# Side-chain replacements in an antibody against an AlpA family regulator

An arginine on one of the target's helices stood at the center of this site, held by acidic side chains from both antibody chains. The target was an AlpA family phage regulatory protein from Roseobacteraceae, possibly a single domain of it, and the binder was an antibody Fv.

Target sequence: MTEKSVLEHDNRPPYIRERQIEARFGISRGTQYRLRLRGILPSGIRISPRTVIYSEPEIIDAFANLAAEAKG

Starting antibody: VH: QVQLVESGGGVVQPGRSLRLSCAASGFTISRYNMHWVRQAPGKGLEWVAVMAVYRGRKDYVDSVKGRFTISRDNSKNTLYLQMNRLRAEDTAVYYCAREKVTIEFIGGRDDLVVDDVWGQGTTVTVSS VL: DIQMTQSPSSLSASVGDRVTITCRASQGIGNDLGWYQQKPGKAPKRLIYAASKLDSGVPSRFSGSGSGTEFTLTISSVQPEDFVTYYCLQDLGSPWTFGGGTKVEIK

Structure prediction before any mutation:
Amino acid sequence: MTEKSVLEHDNRPPYIRERQIEARFGISRGTQYRLRLRGILPSGIRISPRTVIYSEPEIIDAFANLAAEAKG
Amino acid sequence: QVQLVESGGGVVQPGRSLRLSCAASGFTISRYNMHWVRQAPGKGLEWVAVMAVYRGRKDYVDSVKGRFTISRDNSKNTLYLQMNRLRAEDTAVYYCAREKVTIEFIGGRDDLVVDDVWGQGTTVTVSS
Amino acid sequence: DIQMTQSPSSLSASVGDRVTITCRASQGIGNDLGWYQQKPGKAPKRLIYAASKLDSGVPSRFSGSGSGTEFTLTISSVQPEDFVTYYCLQDLGSPWTFGGGTKVEIK
């Protein structure tokens, strides 16, 4: 199964970059780095030597899980 | 309340196996990185293994690779450590721990902190 | 793997003394270092996270400092209940690495 076949219905949110995660969620880039190293956030997909992209749904799910547990 | 309770320790001969359990209550175990940490009698703390949230990544200290397996049963909210081919040097109190999470925000917002949690430990003794 | 060198392995102090314990990381870990206290027969208890931030309910006589590779736990005025063992932990990623521990003994 290819990534193209998974996206055939074009109903998945786009990939985003680290700075977009910072801008949208307010999470510092240092925290993003540490959470990736710990295996809490996705490692991302390198698409060029300087560019890594992240699945926005996976990022949203990861933060939603953390926010739910922080109340308890 | 948030709690971890280890069980399954005991006295066994070298070469035998044990399975440790770590039952979690008050939180969903699959939402956190979970660790096993051990302490030999009179010695310091030694990290043993982790099961990470993202894709269930597992990692182990070199001395136990190939012998120990960390796993999780989400329906029972329980972490496990399968210990095969036990050696005398595996004698220790084994703790399970929920990893602390700290999220630092930009713009001067207070940190989001989720505290670590440790169990009471379970004792494994490997002797002839 | 990151190695943590903790010193001293033990020290003697009187109540009221200032105590300093150090940890050195083999490579930079930013501020991803915690300090833990362990009483005999008990699980470790965190005192300091993010190198310098005091955990909830921890007395203010405890403080942490440092970043990168050099870290210090300070007890400004040691109390009777502080004569126990302390560990640093780097938790930047897996594997976790503990320092060797420092036993603080009453003189």

All structures and binding changes described here came from computation, and none was checked by measurement. Residues are numbered sequentially along each chain, not by an antibody convention.

In the starting model, that arginine, target R38, formed salt bridges with heavy-chain E99 and light-chain D32 and D91. Heavy-chain CDR-H2 lay against target G39, L41 and P42, while the long CDR-H3 reached target G26 through T31. Each step below was made on the best design so far, called the parent, and compared with it.

## Step 1: light-chain L92F

Light-chain L92F, in CDR-L3, was predicted to boost binding greatly. The leucine had packed against target R34 and L37. The phenylalanine kept L37, gave up R34 and hydrogen-bonded through its backbone to target R38.

The whole pose also shifted. Heavy-chain Y54 and R55 reached target E58, the latter through a salt bridge, and heavy-chain R31 added a backbone hydrogen bond to target N65. Some heavy-chain packing on target G39, I40 and L66 was lost. The benefit may therefore have come from the new seating as much as from the ring itself. This variant became the parent.

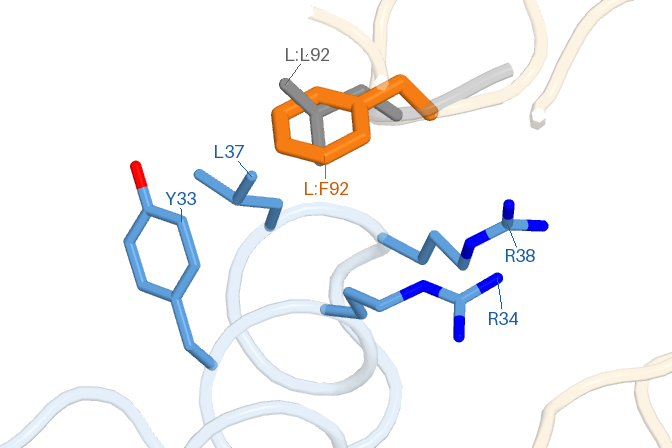
Light-chain L92F beside target Y33, R34, L37 and R38, with the old side chain gray, the new one orange and target residues blue. In every panel, a dashed line is a polar contact in that particular model; only those that persist from model to model count as bonds in the text.

## Step 2: heavy-chain D111R + L112I

Heavy-chain D111R + L112I was predicted to weaken binding severely, and the complex could not be modelled with confidence. In the parent's CDR-H3, D111 formed a salt bridge with target R34, and L112 packed against target T31, R34 and L35. Arginine would face a like charge, while isoleucine branches nearer the backbone and might fit differently. Either could have been responsible, and neither was kept.

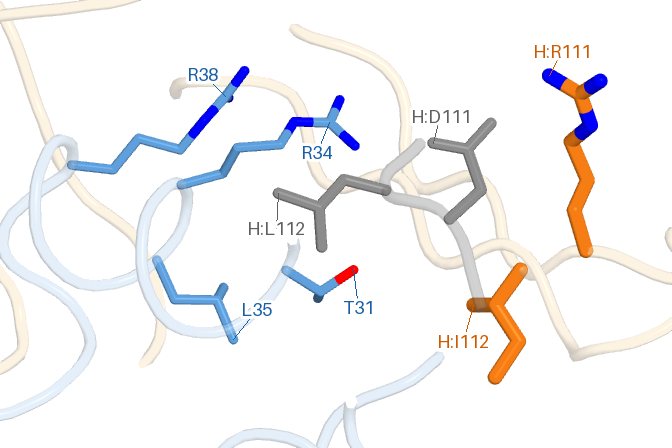
Heavy-chain D111R + L112I laid onto the parent's pose, near target T31, R34, L35 and R38.

## Step 3: heavy-chain L112F + D115L

Heavy-chain L112F + D115L gave a large predicted loss, with no reliable binding pose. A ring may have been too bulky for the leucine's place against target T31, R34 and L35. D115 had no consistent target contact, but removing its charge could have altered CDR-H3. The pair was discarded with the cause unresolved.

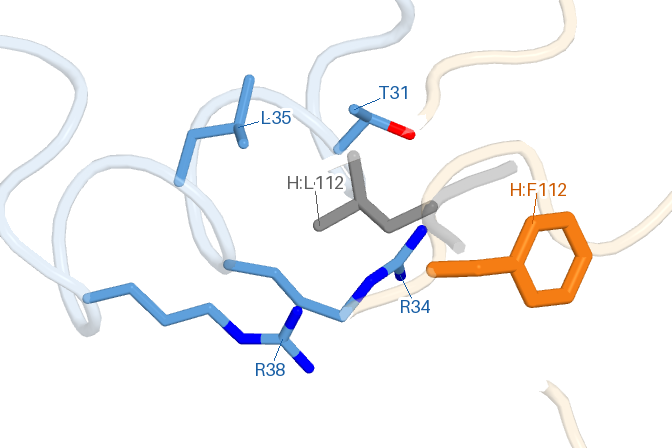
Heavy-chain L112F with target T31, R34, L35 and R38.

## Step 4: heavy-chain I103F

Heavy-chain I103F was predicted to be strongly deleterious. The CDR-H3 isoleucine had packed against target I27, and phenylalanine kept that contact while also reaching target L66. However, heavy-chain D110 stopped packing against target S28. The larger ring may have nudged the loop out of place, so touching more hydrophobic surface was not enough. I103 stayed.

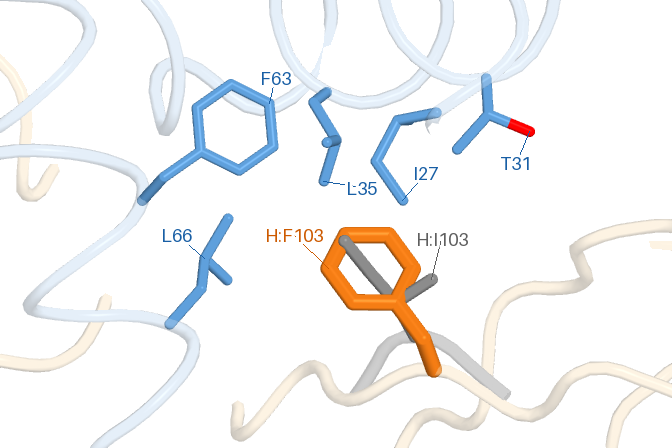
Heavy-chain I103F among target I27, T31, L35, F63 and L66.

## Step 5: heavy-chain D110I

Heavy-chain D110I was predicted to diminish binding sharply, leaving the antibody's placement uncertain. The CDR-H3 aspartate had hydrogen-bonded to the backbone of target S28 and to the side chains of S28 and T31. Such a cluster of donors at the start of a helix suits a short carboxylate. An isoleucine side chain cannot accept hydrogen bonds, which probably explains the loss. D110 was retained.

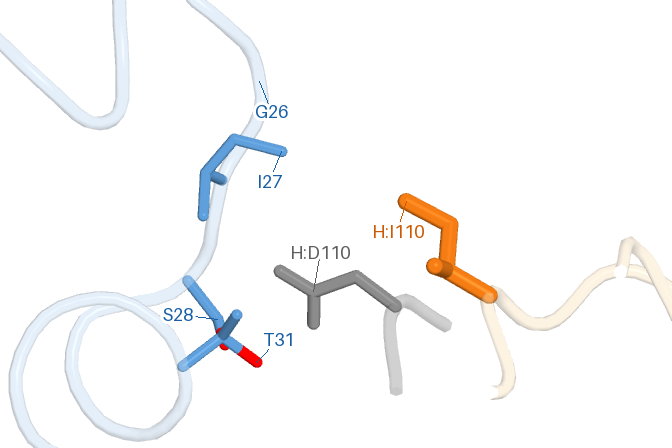
Heavy-chain D110I superimposed on the parent's pose, beside target G26, I27, S28 and T31.

## Step 6: light-chain S94D

Light-chain S94D was predicted to be neutral. This CDR-L3 serine only grazed target L37, and aspartate did the same. The added charge formed no salt bridge despite the nearby target arginines, and the parent remained unchanged.

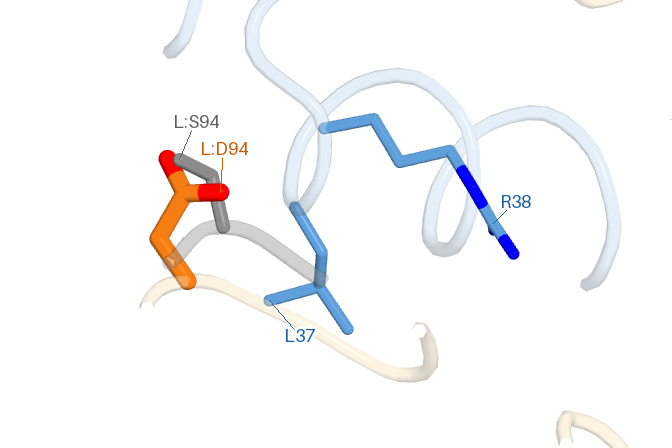
Light-chain S94D near target L37 and R38.

## Step 7: light-chain S94K

Light-chain S94K was predicted to be very harmful, and no dependable pose emerged. The serine's marginal contact with target L37 hardly accounts for that. Since aspartate was tolerated, lysine's length or its positive charge near target R38 may have been the problem. The lysine was dropped.

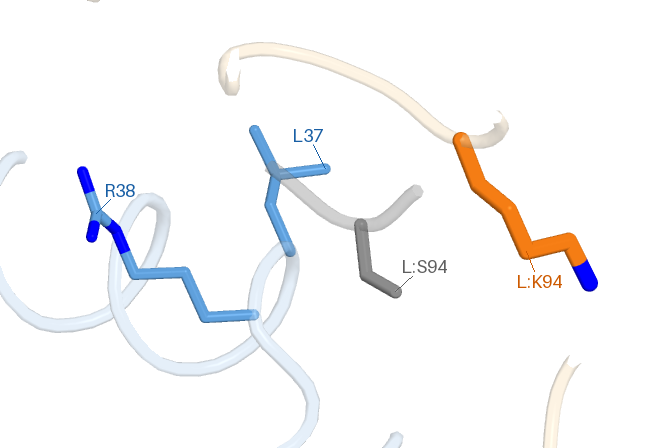
Light-chain S94K placed on the parent's pose, near target L37 and R38.

## Step 8: heavy-chain N33L + K100Y

Heavy-chain N33L + K100Y brought a large predicted loss and no trustworthy model of the complex. N33, in CDR-H1, had hydrogen-bonded to the backbone of target R38, which a leucine side chain cannot do. K100, in CDR-H3, had only brushed target E69, A70 and G72, though its charge may have complemented E69. Their effects could not be separated, and both original residues stayed.

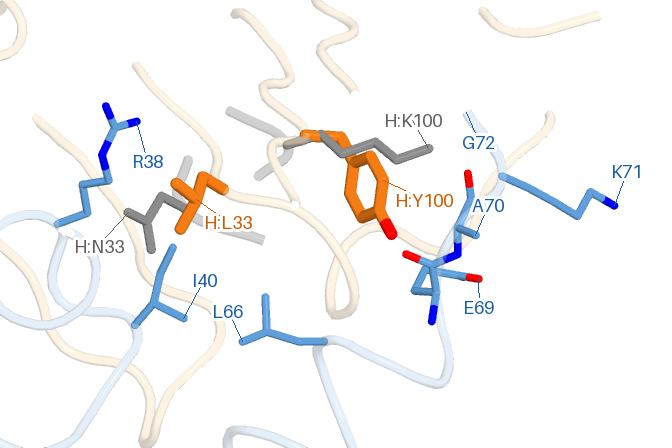
Heavy-chain N33L + K100Y overlaid on the parent's pose, with target R38, I40, L66 and E69 through G72.

## Step 9: heavy-chain R31L + L112Q

Heavy-chain R31L + L112Q was predicted to weaken binding greatly, with the pose left in doubt. R31, in CDR-H1, had packed against target N65 and hydrogen-bonded to it through both backbone and side chain. Leucine removed that side chain's polar end, while glutamine put a polar group where L112 had met target L35. Both are plausible costs, and the pair was set aside.

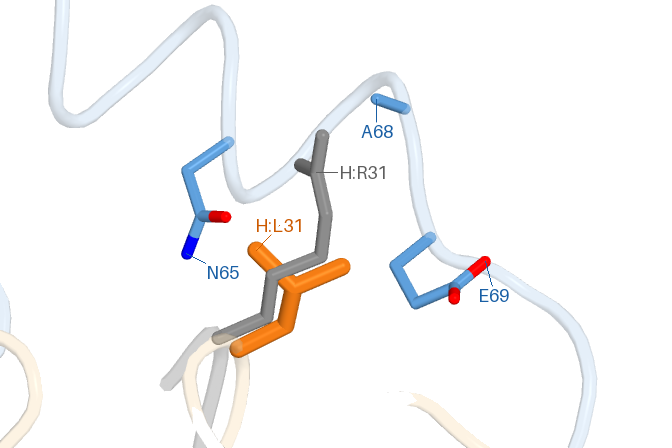
Heavy-chain R31L on the parent's pose, next to target N65, A68 and E69.

## Step 10: heavy-chain F105I

Heavy-chain F105I was predicted to be harmless but no improvement. The CDR-H3 phenylalanine had packed against target I27, whereas isoleucine only skimmed G26 and I27. Elsewhere, heavy-chain Y32 gained a hydrogen bond to target E69, and heavy-chain I103 and D110 gained packing on target L35 and I27, respectively. These gains may have offset the missing ring. The parent kept F105.

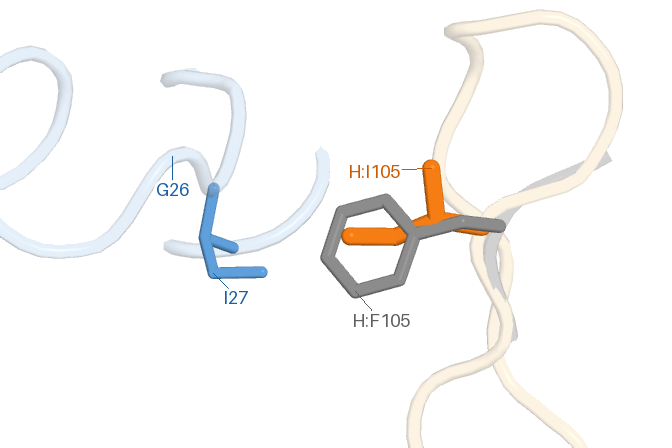
Heavy-chain F105I beside target G26 and I27.

## Step 11: heavy-chain D110R + light-chain D91E

Heavy-chain D110R + light-chain D91E was predicted to be highly deleterious and yielded no credible pose. Arginine, like the isoleucine tried earlier, could not take over D110's role as an acceptor for target S28 and T31. Light-chain D91 had held target R38 by a salt bridge and a backbone hydrogen bond, and glutamate preserved the charge but lengthened its reach. Losing D110 may have sufficed, so the effect of D91E remained unknown. Neither was carried forward.

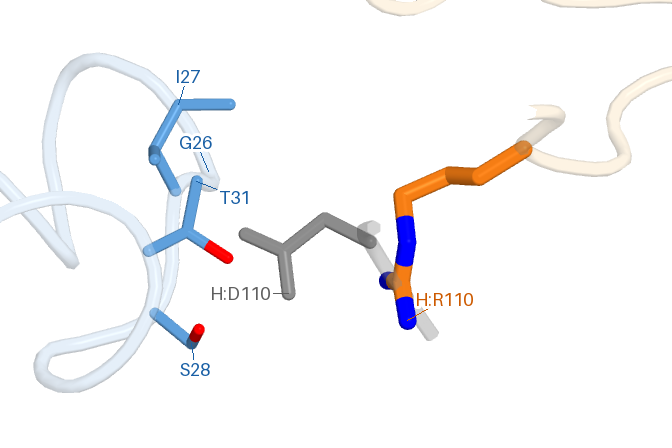
Heavy-chain D110R set onto the parent's pose, beside target G26, I27, S28 and T31.

## Step 12: heavy-chain T28S

Heavy-chain T28S left predicted binding essentially unchanged. Neither residue at this CDR-H1 position made a lasting target contact, so removing a methyl group presumably mattered little. The threonine was kept.

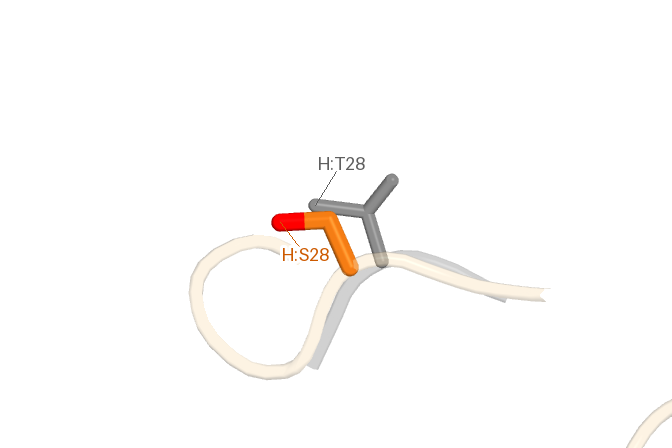
Heavy-chain T28S, with no target residue close enough to be drawn.

## Step 13: heavy-chain R31F + I103S

Heavy-chain R31F + I103S was predicted to diminish binding steeply, and the antibody could not be placed reliably. Phenylalanine could not reproduce R31's side-chain hydrogen bond to target N65, and serine offered little to replace I103's packing against target I27. The loss could not be assigned to either one, and the parent stood.

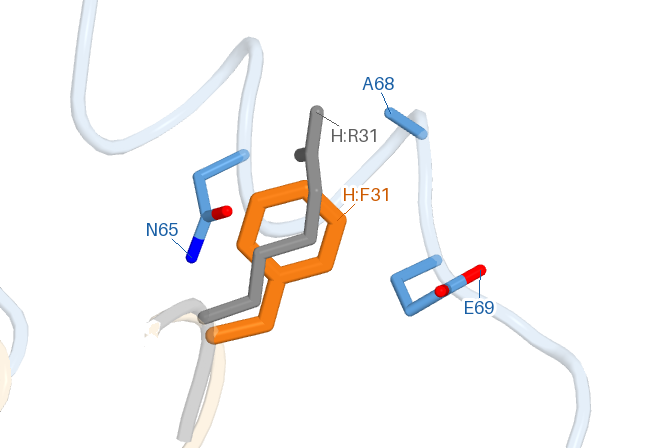
Heavy-chain R31F laid onto the parent's pose, near target N65, A68 and E69.

## Step 14: heavy-chain A52V

Heavy-chain A52V was predicted to strengthen binding. Both alanine and valine at this CDR-H2 position packed against target G39, so no new partner explained the gain. Because glycine has no side chain, the slightly larger valine may have filled the space over its backbone more snugly. This variant became the parent.

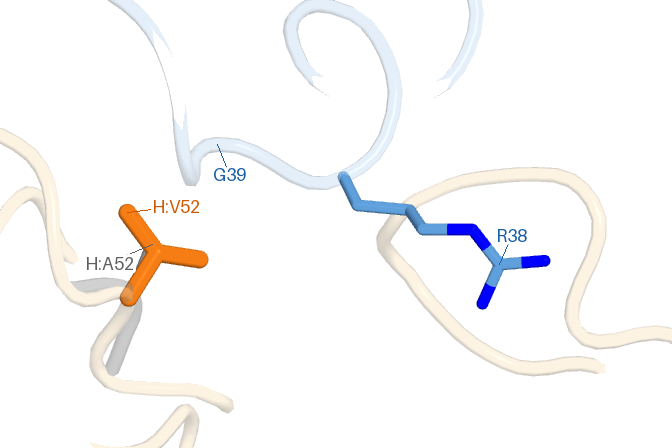
Heavy-chain A52V next to target R38 and G39.

## Step 15: heavy-chain Y32P + light-chain F92I

Heavy-chain Y32P + light-chain F92I gave a predicted gain. The CDR-H1 tyrosine had packed against target E69, which proline scarcely reached, while light-chain I92 preserved the packing against target L37. Heavy-chain R31 and K100 now packed against target E69, and light-chain N31 hydrogen-bonded to target R34. Heavy-chain L112 lost target T31, and light-chain S94 lost a backbone hydrogen bond to target L37.

Removing the aromatic rings may have let neighboring residues settle closer, but neither replacement was tested alone. Both were kept.

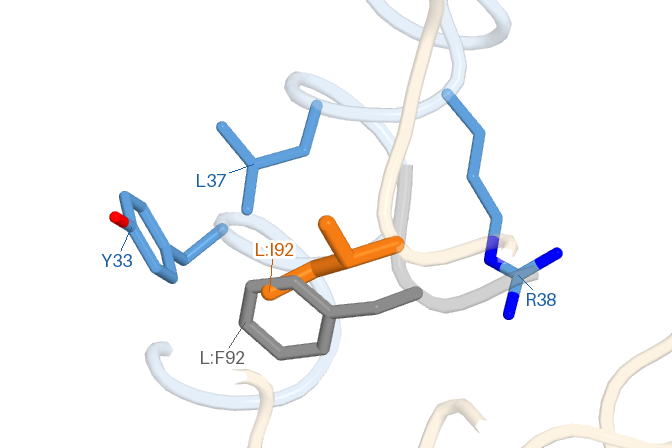
Light-chain F92I with target Y33, L37 and R38.

## The resulting design

The best design overall carried heavy-chain Y32P + A52V and light-chain L92I, the last reached by way of phenylalanine. It was predicted to bind far more strongly than the starting antibody, and its interface was modelled with confidence.

Final antibody: VH: QVQLVESGGGVVQPGRSLRLSCAASGFTISRPNMHWVRQAPGKGLEWVAVMVVYRGRKDYVDSVKGRFTISRDNSKNTLYLQMNRLRAEDTAVYYCAREKVTIEFIGGRDDLVVDDVWGQGTTVTVSS VL: DIQMTQSPSSLSASVGDRVTITCRASQGIGNDLGWYQQKPGKAPKRLIYAASKLDSGVPSRFSGSGSGTEFTLTISSVQPEDFVTYYCLQDIGSPWTFGGGTKVEIK

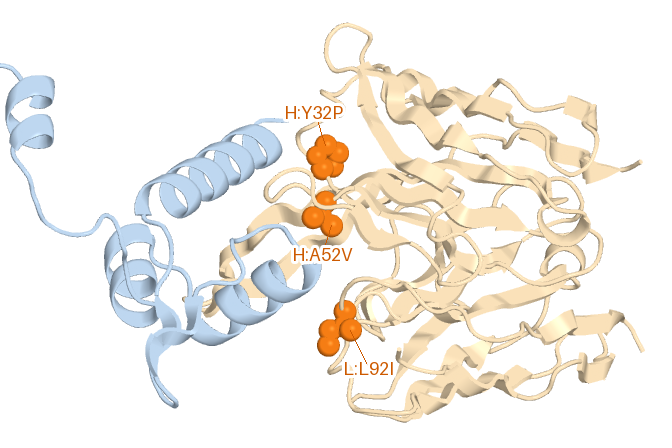
The whole final complex, with the target pale blue, the antibody pale orange and side chains that differ from the start as orange spheres.

## What the predictions favor against this target

The predictions favored acidic side chains around the target's arginines: heavy-chain E99 and light-chain D32 and D91 for R38, and heavy-chain D111 and light-chain D32 for R34. Heavy-chain D110 had the clearest support as a short hydrogen-bond acceptor for target S28 and T31. On the acidic side of the site, heavy-chain R55 paired with target E58, and heavy-chain R31 and K100 lay against target E69. Heavy-chain N33 and Y54 bonded to the target backbone at R38 and G39.

The nonpolar contacts favored closely fitted side chains: heavy-chain V52 over target G39, heavy-chain I103 and L112 around target L35, and phenylalanine or isoleucine at light-chain 92 against target L37. Heavy-chain 105 tolerated either of those two residues.

The predictions argued most directly against a hydrophobic replacement for heavy-chain D110, an aromatic ring at heavy-chain 103 and lysine at light-chain 94. Replacements at heavy-chain 31, 33, 100, 111, 112 and 115 and light-chain 91 fared badly only in pairs, so they call for caution without being individually ruled out.